# Reshaping a nanobody against a phage head closure protein

The target was a phage head closure protein from an unclassified Phyllobacterium, possibly just one domain of it, and the binder was a 113-residue nanobody.

Target sequence: MAAAIVDPGSLRHELVLENYAAIGDATGAIELRWTPVARFWGLVEPLATAVRLLGQSELSEATHRVTLRMRRGIVRGMRLRRRGRIYEILSVQELDETGRHLVCQLREETA

Starting nanobody: DVQLVESGGGLVQPGGSLRLSCAASESIANMNLPAWYRQGPGEQRELVAVIFEGGSEAYADSVKGRFTISRDNAKNMVYLLMSNLRPEDTAVYYCNRGRYPPWGQGTQVTVSS

The two are predicted to dock like this:
């Protein structure tokens, strides 16, 4: 199995990782709101062909992938924001056996 | 899509306890934001409790200290343990993940004096 090589300089897209957070209001009620939880650099690439993700309930198609340095706290169901674009995270996997990078499959949300 | 089915509701006296159950059709180990909501008569549906990644929990002020949300990944279950119930807790309770749009039928909890 060949290890993939990632040039650190190629990870040039600034990304904001968002998740829901519980936000209280003045009445003591809570609501869920997308909240930034991390910022990092990665490489977002469009996929030439839609990828069918097994085990995702309905038919899911990834439109992009992102490669980034290894980090914890990224899970399916969070989202990435890049400027005005939003990507749902469909899967999170290590790039290879070295454990230095992650690859996430993404679906871009359309307006 | 994960299907979520609520159960465990019923009629209970004030001060009583109930445990609501939410059965998931798929593994919940990677489910984002297991949550319970409720809707009382004539009211809007409100978030009651949620589990965040890492296991921290959040509760509406009206139920803090009385309700406990939990999950059992091996059984694909999410629970809401309700104690010291009050008449104002009467509602249909729904489980959901934080942004899952389809709602189930819910389970009715009635607290009557």
């Amino acid at each position: 199995m060949a290890a993939a090589i990632v040039d650190p300089g190629s990870l040039r897209h600034e990304l904001v990782l968002e998740n829901y957070a519980a936000i209280g209001d003045a009445t003591g009620a809570i609501e869920l709101r997308w909240t930034p939880v991390a910022r990092f650099w990665g490489l977002v690439e469009p996929l030439a062909t839609a990828v069918r993700l097994l085990g995702q309930s309905e038919l899911s198609e990834a439109t992009h992938r992102v490669t980034l340095r290894m980090r914890r706290g990224i899970v399916r169901g969070m989202r990435l924001r890049r400027r005005g674009r939003i990507y749902e995270i469909l899967s999170v996997q290590e790039l290879d056996e070295t454990g230095r990078h992650l690859v996430c499959q993404l679906r871009e949300e359309t307006a | 899509d994960v299907q979520l089915v609520e159960s465990g509701g019923g009629l209970v006296q004030p001060g009583g306890s109930l445990r609501l159950s939410c059965a998931a059709s798929e593994s919940i180990a990677n489910m984002n934001l297991p949550a319970w909501y409720r809707q009382g008569p004539g009211e809007q549906r409100e978030l009651v409790a949620v589990i965040f990644e890492g296991g921290s929990e959040a509760y509406a002020d009206s139920v803090k200290g009385r309700f406990t949300i939990s999950r059992d990944n091996a059984k694909n279950m999410v629970y809401l343990l309700m104690s010291n119930l009050r008449p104002e807790d009467t509602a249909v309770y729904y489980c959901n993940r934080g942004r899952y749009p389809p709602w189930g039928q819910g389970t009715q909890v009635t607290v009557s004096s």

Residues are numbered sequentially along each chain, without an antibody numbering scheme. Nothing was tested at the bench: all structures and effects on binding are predictions.

The nanobody began mainly against the target's strands. In CDR1, Asn32 hydrogen-bonded to target Asn19 and the backbone of Gly77, while Leu33 rested on target Tyr20. Phe52 of CDR2 covered target Ala21 and Ala22. Arg99 of CDR3 also lay against Tyr20 and formed salt bridges with target Glu88 and Glu109.

From the framework, Leu47 packed against target Ile30, Glu31 and Leu32, and Asp61 made a backbone-to-backbone hydrogen bond with target Gly28. The nanobody's Asp1 and Glu26 touched target Ser57. Each variant was built from, and compared with, the best design up to that point, called the working design.

## 1. F52M

Replacing CDR2's Phe52 with methionine left the ranking about the same, and phenylalanine stayed. Both side chains covered target Ala21 and Ala22. Those alanines offer a low, nonpolar surface, which a flexible hydrophobic chain could apparently cover about as well as an aromatic ring.

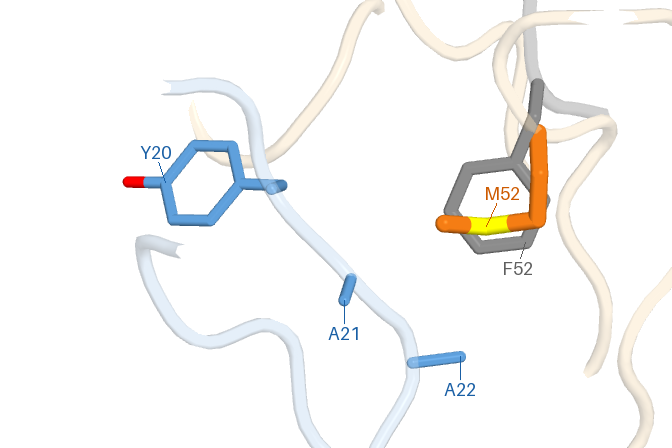
F52M beside target Tyr20, Ala21 and Ala22, with the old side chain gray, the new one orange and the target's residues blue. These views use one predicted model apiece and draw its polar contacts as dashes; only those that persist from model to model count as bonds in the text.

## 2. G98W

The CDR3 replacement G98W underperformed in silico and was dropped. Glycine had only grazed target Tyr20 and Leu32, and with tryptophan the nanobody could not be placed reliably. The largest side chain may not have fitted there, or the loop may have needed glycine's backbone freedom.

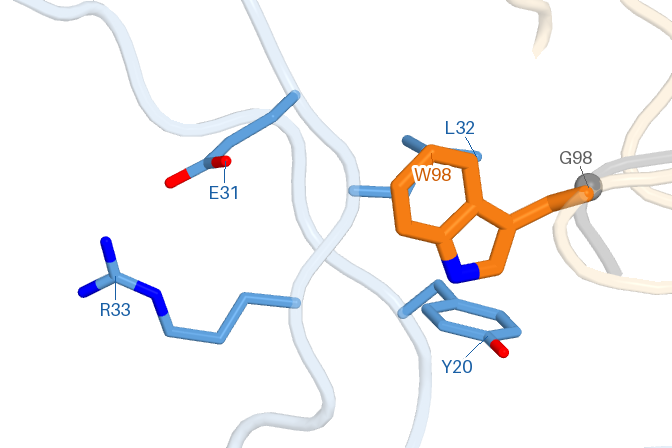
G98W laid onto the earlier design's pose, near target Tyr20, Glu31, Leu32 and Arg33.

## 3. R99G

With R99G in CDR3, the modelled interaction got weaker, so arginine was retained. It had lain against target Tyr20 while pairing with Glu88 and Glu109, whereas the glycine variant had no dependable pose. Glycine removes both packing and charge and loosens the backbone, so this variant could not show which change mattered.

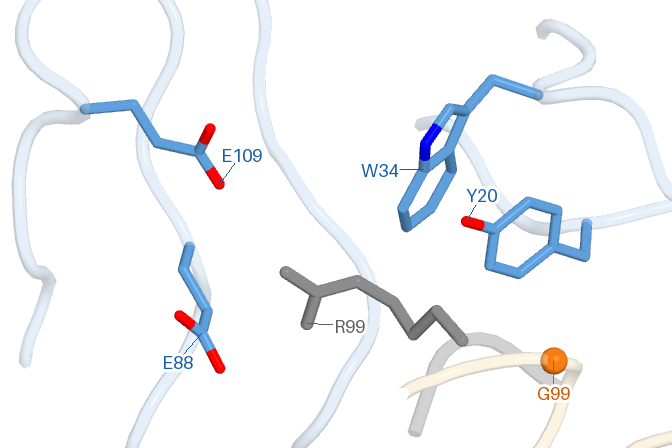
R99G laid onto the earlier design's pose, with target Tyr20, Trp34, Glu88 and Glu109.

## 4. E53N

E53N, in CDR2, ranked about level with the working design and was not adopted. The glutamate had only brushed target Val75, and asparagine made no consistent contact. The negative charge at this peripheral position seemed to contribute little.

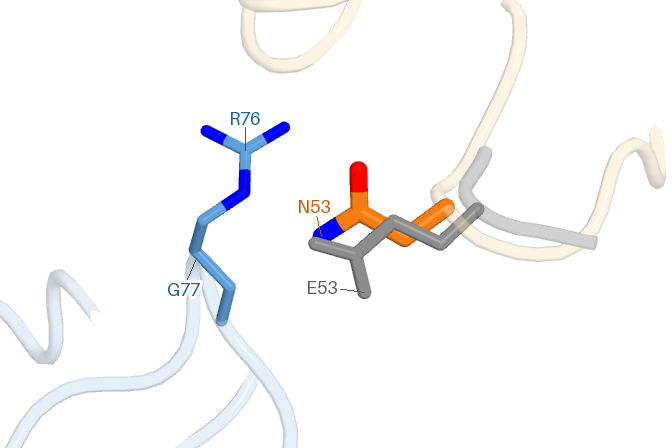
E53N near target Arg76 and Gly77, with the old binder laid onto the new pose.

## 5. L33K

Putting lysine in place of CDR1's Leu33 made the design rank worse, and it was set aside. Leucine had rested on target Tyr20; with lysine, the predicted arrangement became uncertain. A long, charged side chain may be hard to accommodate where the partners meet closely, since burying a charge costs it the surrounding water.

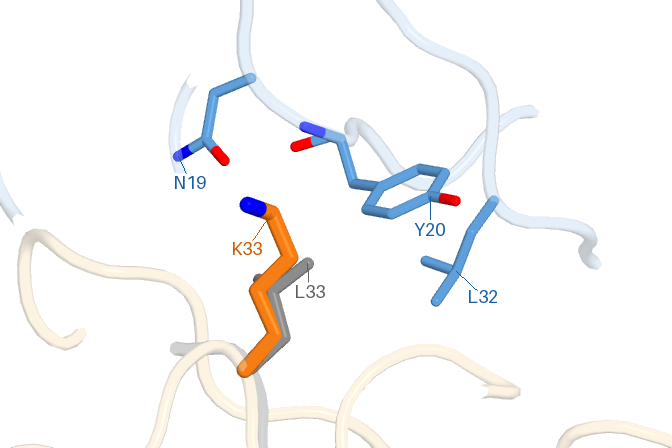
L33K laid onto the earlier design's pose, beside target Asn19, Tyr20 and Leu32.

## 6. E53V and R99V

Together, E53V and R99V made little difference to the ranking, and neither was kept. In CDR2, Val53 packed against target Val75, which glutamate had hardly reached. In CDR3, Val99 kept the Tyr20 contact and added target Leu32, but gave up the salt bridges to Glu88 and Glu109. The nanobody's Asn32 also lost its hydrogen bond to the target's Gly77 backbone.

New nonpolar packing may have offset the polar losses. The two replacements could not be judged separately, but in this combination arginine at 99 was dispensable.

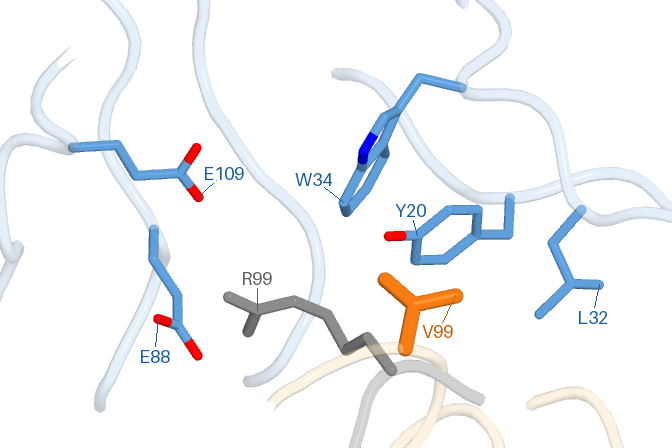
R99V among target Tyr20, Leu32, Trp34, Glu88 and Glu109.

## 7. N30D

The ranking held roughly steady with N30D in CDR1, leaving the working design unchanged. Asparagine had just skimmed Arg76 in a target loop, and aspartate formed a salt bridge with it. The charges were complementary, but an ion pair near the rim competes with water, which may explain the lack of gain.

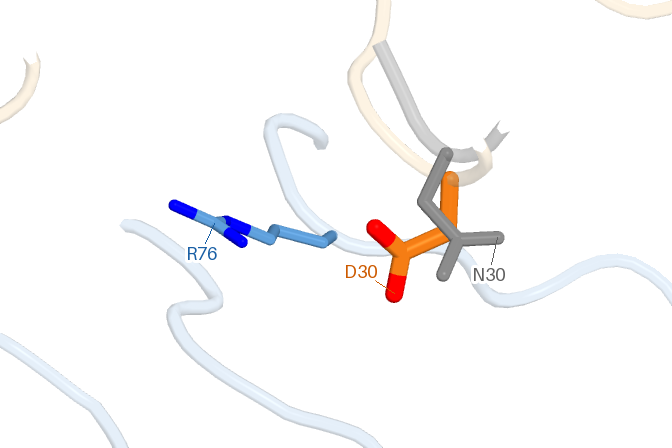
N30D next to target Arg76.

## 8. R99P and P101R

The CDR3 pair R99P and P101R outperformed the starting nanobody in silico, and this variant became the working design. Pro99 still sat against target Tyr20, without arginine's salt bridges. Neither proline nor arginine at 101 held a consistent target contact, and the nanobody's Asn32 lost its hydrogen bond to the Gly77 backbone.

These contacts did not explain the gain. Moving the proline may have favored a better loop shape, while the new arginine preserved the loop's positive charge, but neither replacement could be credited alone.

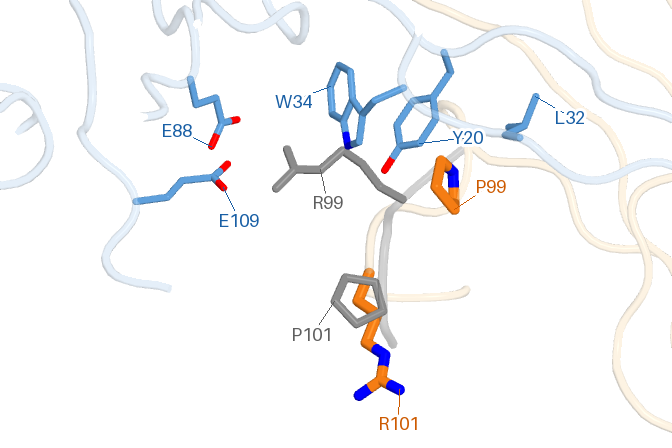
R99P and P101R with target Tyr20, Leu32, Trp34, Glu88 and Glu109.

## 9. P99F

P99F ranked lower than the working design, so proline remained. Its compact ring had lain against target Tyr20, but the phenylalanine variant had no reliable placement. Although aromatic rings often pair well, this one may have been awkward to fit, and it removed proline's restraint on the CDR3 backbone.

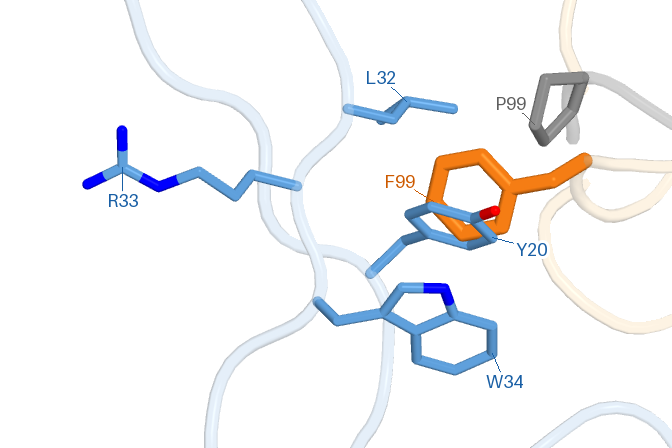
P99F laid onto the earlier design's pose, near target Tyr20, Leu32, Arg33 and Trp34.

## 10. N30Q

Lengthening CDR1's Asn30 to glutamine left the modelled interaction essentially unchanged, and the replacement was not carried forward. Asparagine had lightly touched target Val75 in this working design, while glutamine hydrogen-bonded to Arg76. As with aspartate, an added polar link to that arginine brought no clear benefit.

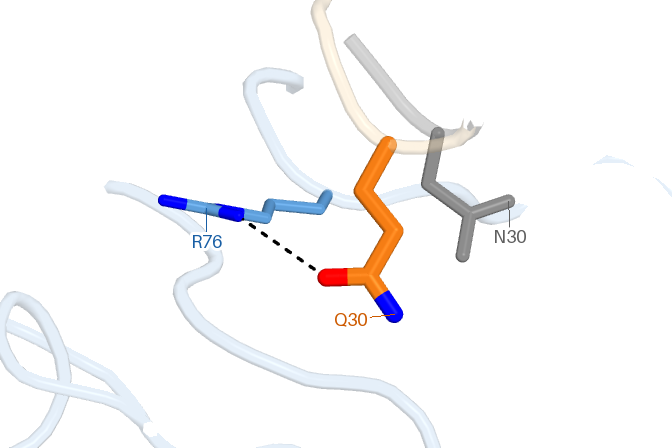
N30Q beside target Arg76, with the old binder laid onto the new pose.

## 11. P99I

By the score, P99I was inferior, and it was discarded. Proline's packing against target Tyr20 gave way to an uncertain pose, so hydrophobicity alone was evidently not enough. Proline's shape or rigidity may have mattered in this version of CDR3. The similar valine had been tolerated earlier, but with different residues at 53 and 101 and against a different working design.

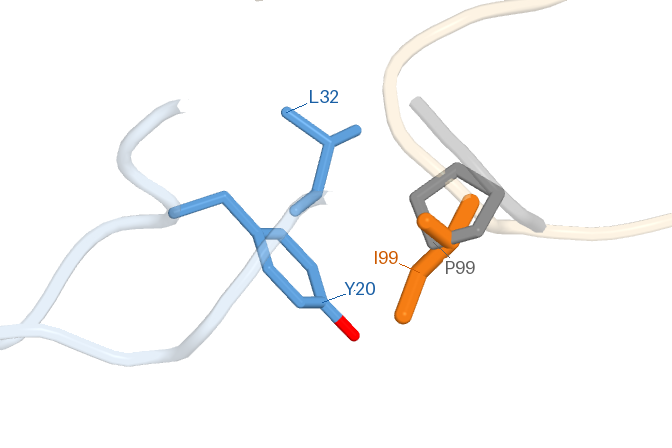
P99I laid onto the earlier design's pose, next to target Tyr20 and Leu32.

## 12. Y100I

Y100I, also in CDR3, ranked neither clearly higher nor lower, and tyrosine stayed. Tyr100 had packed against target Tyr20 and hydrogen-bonded to the Gly77 backbone, whereas isoleucine kept no lasting contact. Those interactions looked useful, yet losing them cost little, suggesting that this side chain was not an anchor.

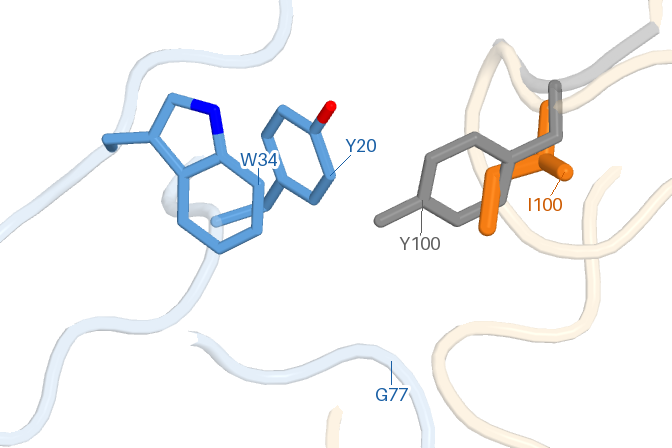
Y100I with target Tyr20, Trp34 and Gly77.

## 13. N30F and Y59E

Combining N30F in CDR1 with Y59E in CDR2 made the modelled interaction much weaker, and both were rejected. The original residues had made only glancing contacts, Asn30 with target Val75 and Tyr59 with target Ile30. The variant could not be positioned with confidence.

A bulky ring might have disturbed CDR1, or a new charge might have been unwelcome beside the target's nonpolar isoleucine. Either replacement, or both, could have been responsible.

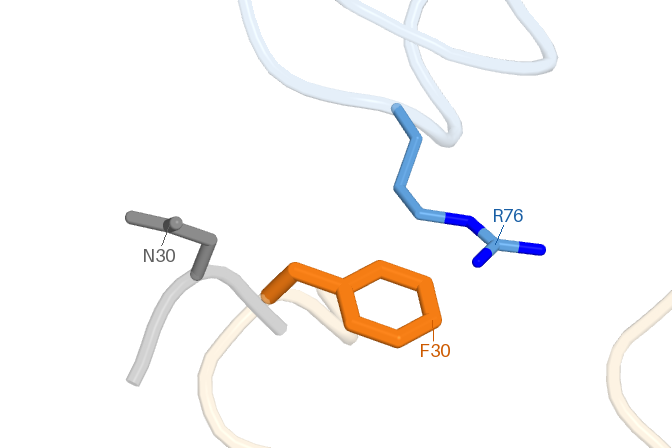
N30F near target Arg76.

## 14. A58L

The design ranked far worse with A58L in CDR2, so alanine was kept. Its methyl group had sat just within reach of target Ala22 and Ile30, and with leucine no trustworthy pose emerged. Leucine suits such neighbors chemically, which makes size the likelier problem. A light contact need not mean there is room to fill.

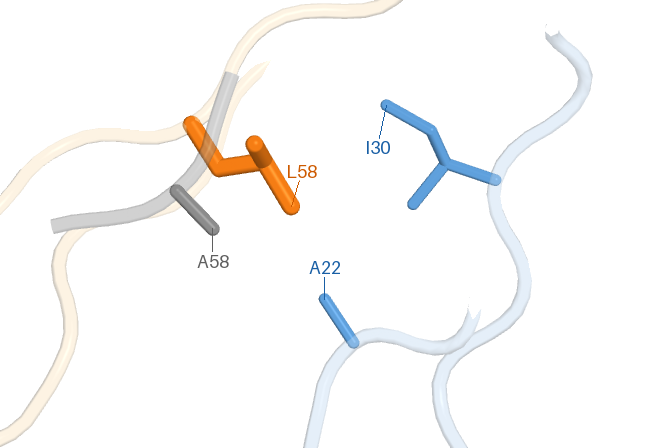
A58L beside target Ala22 and Ile30.

## 15. L33A

Trimming CDR1's Leu33 to alanine produced a variant that ranked far higher and took over as the working design. Alanine still touched target Tyr20, and the contact changes lay elsewhere. The backbone of the nanobody's Ser27 hydrogen-bonded to target Arg76. Its Asn32 gained a backbone-to-backbone hydrogen bond with Arg76 and recovered the bond to the Gly77 backbone, while Phe52 lost contact with target Leu32.

The smaller side chain probably let CDR1 settle closer to the target's loop. That reading also fits the poor result with the long lysine at this position.

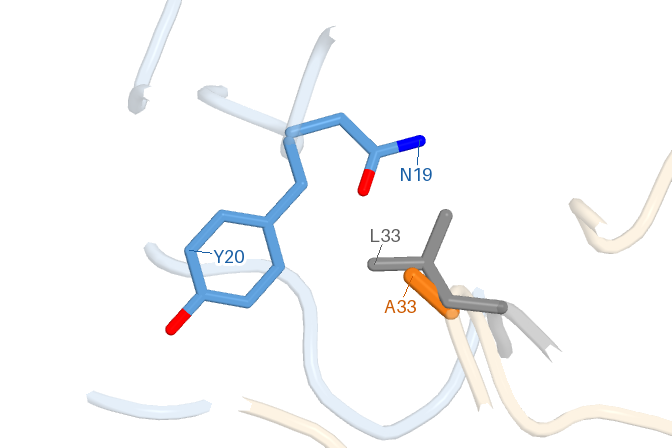
L33A next to target Asn19 and Tyr20.

## 16. P34I

With P34I in CDR1, the modelled interaction got stronger, and the replacement was kept. Neither proline nor isoleucine made a sustained contact with the target. Nearby, however, the nanobody's Asn32 gained packing against target Met78, and Ala33 came away from Tyr20. The effect was probably indirect: removing proline frees the backbone, and isoleucine favors an extended conformation, which may have repositioned the preceding residues.

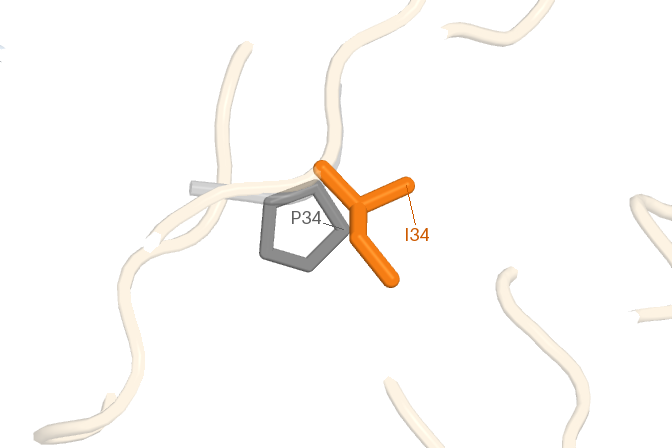
P34I, with no target residue close enough to be drawn.

## The final design

The best design overall carried L33A, P34I, R99P and P101R. It ranked far better than the starting nanobody and had a confidently predicted interface.

Final nanobody: DVQLVESGGGLVQPGGSLRLSCAASESIANMNAIAWYRQGPGEQRELVAVIFEGGSEAYADSVKGRFTISRDNAKNMVYLLMSNLRPEDTAVYYCNRGPYRPWGQGTQVTVSS

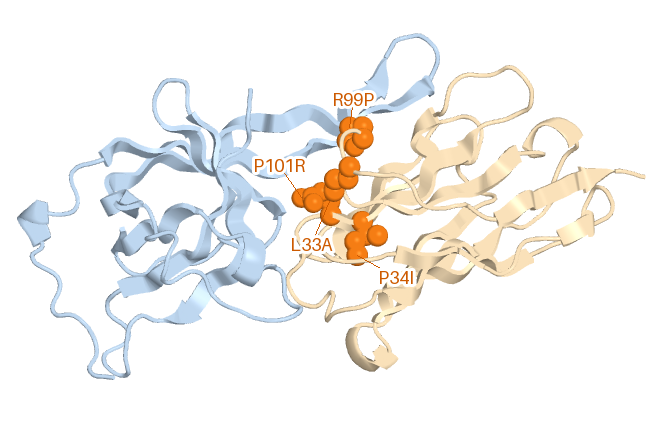
The whole final complex, with the target pale blue, the binder pale orange and the side chains that differ from the start as orange spheres.

## What this target wants from a binder

The predictions favored a CDR1 fitted closely along target residues 75 to 78. In the final model, the nanobody's Asn30 and Asn32 made backbone hydrogen bonds with Arg76, Met31 packed against it, and Glu26 supplied a salt bridge. Asn32 also bonded to target Asn19 and Gly77 and touched Met78. A small residue at 33, followed by isoleucine in place of proline, appeared to support this fit.

The target's strands were covered largely by nonpolar side chains. The nanobody's Leu47 lay on target residues 30 to 32, Val50 on Leu32, Phe52 on residues 20 to 22, and Pro99 on Tyr20 and Leu32. Methionine was tolerated at 52, while proline outranked phenylalanine and isoleucine at 99. The nanobody's Asp61 kept its backbone bond to target Gly28.

Its Arg97 and Arg101 both ended up paired with target Glu88, although they also sat near the like charges of target Arg76 and Arg107, respectively. The value of those pairings was not isolated.

The predictions argued against bulk at nanobody positions 58 and 98, lysine at 33, glycine at 99, and the N30F and Y59E combination. Extra polar links from position 30 earned little. Above all, they favored replacements that seemed to improve how the loops sat against the target, even where the new side chain made no new contact itself.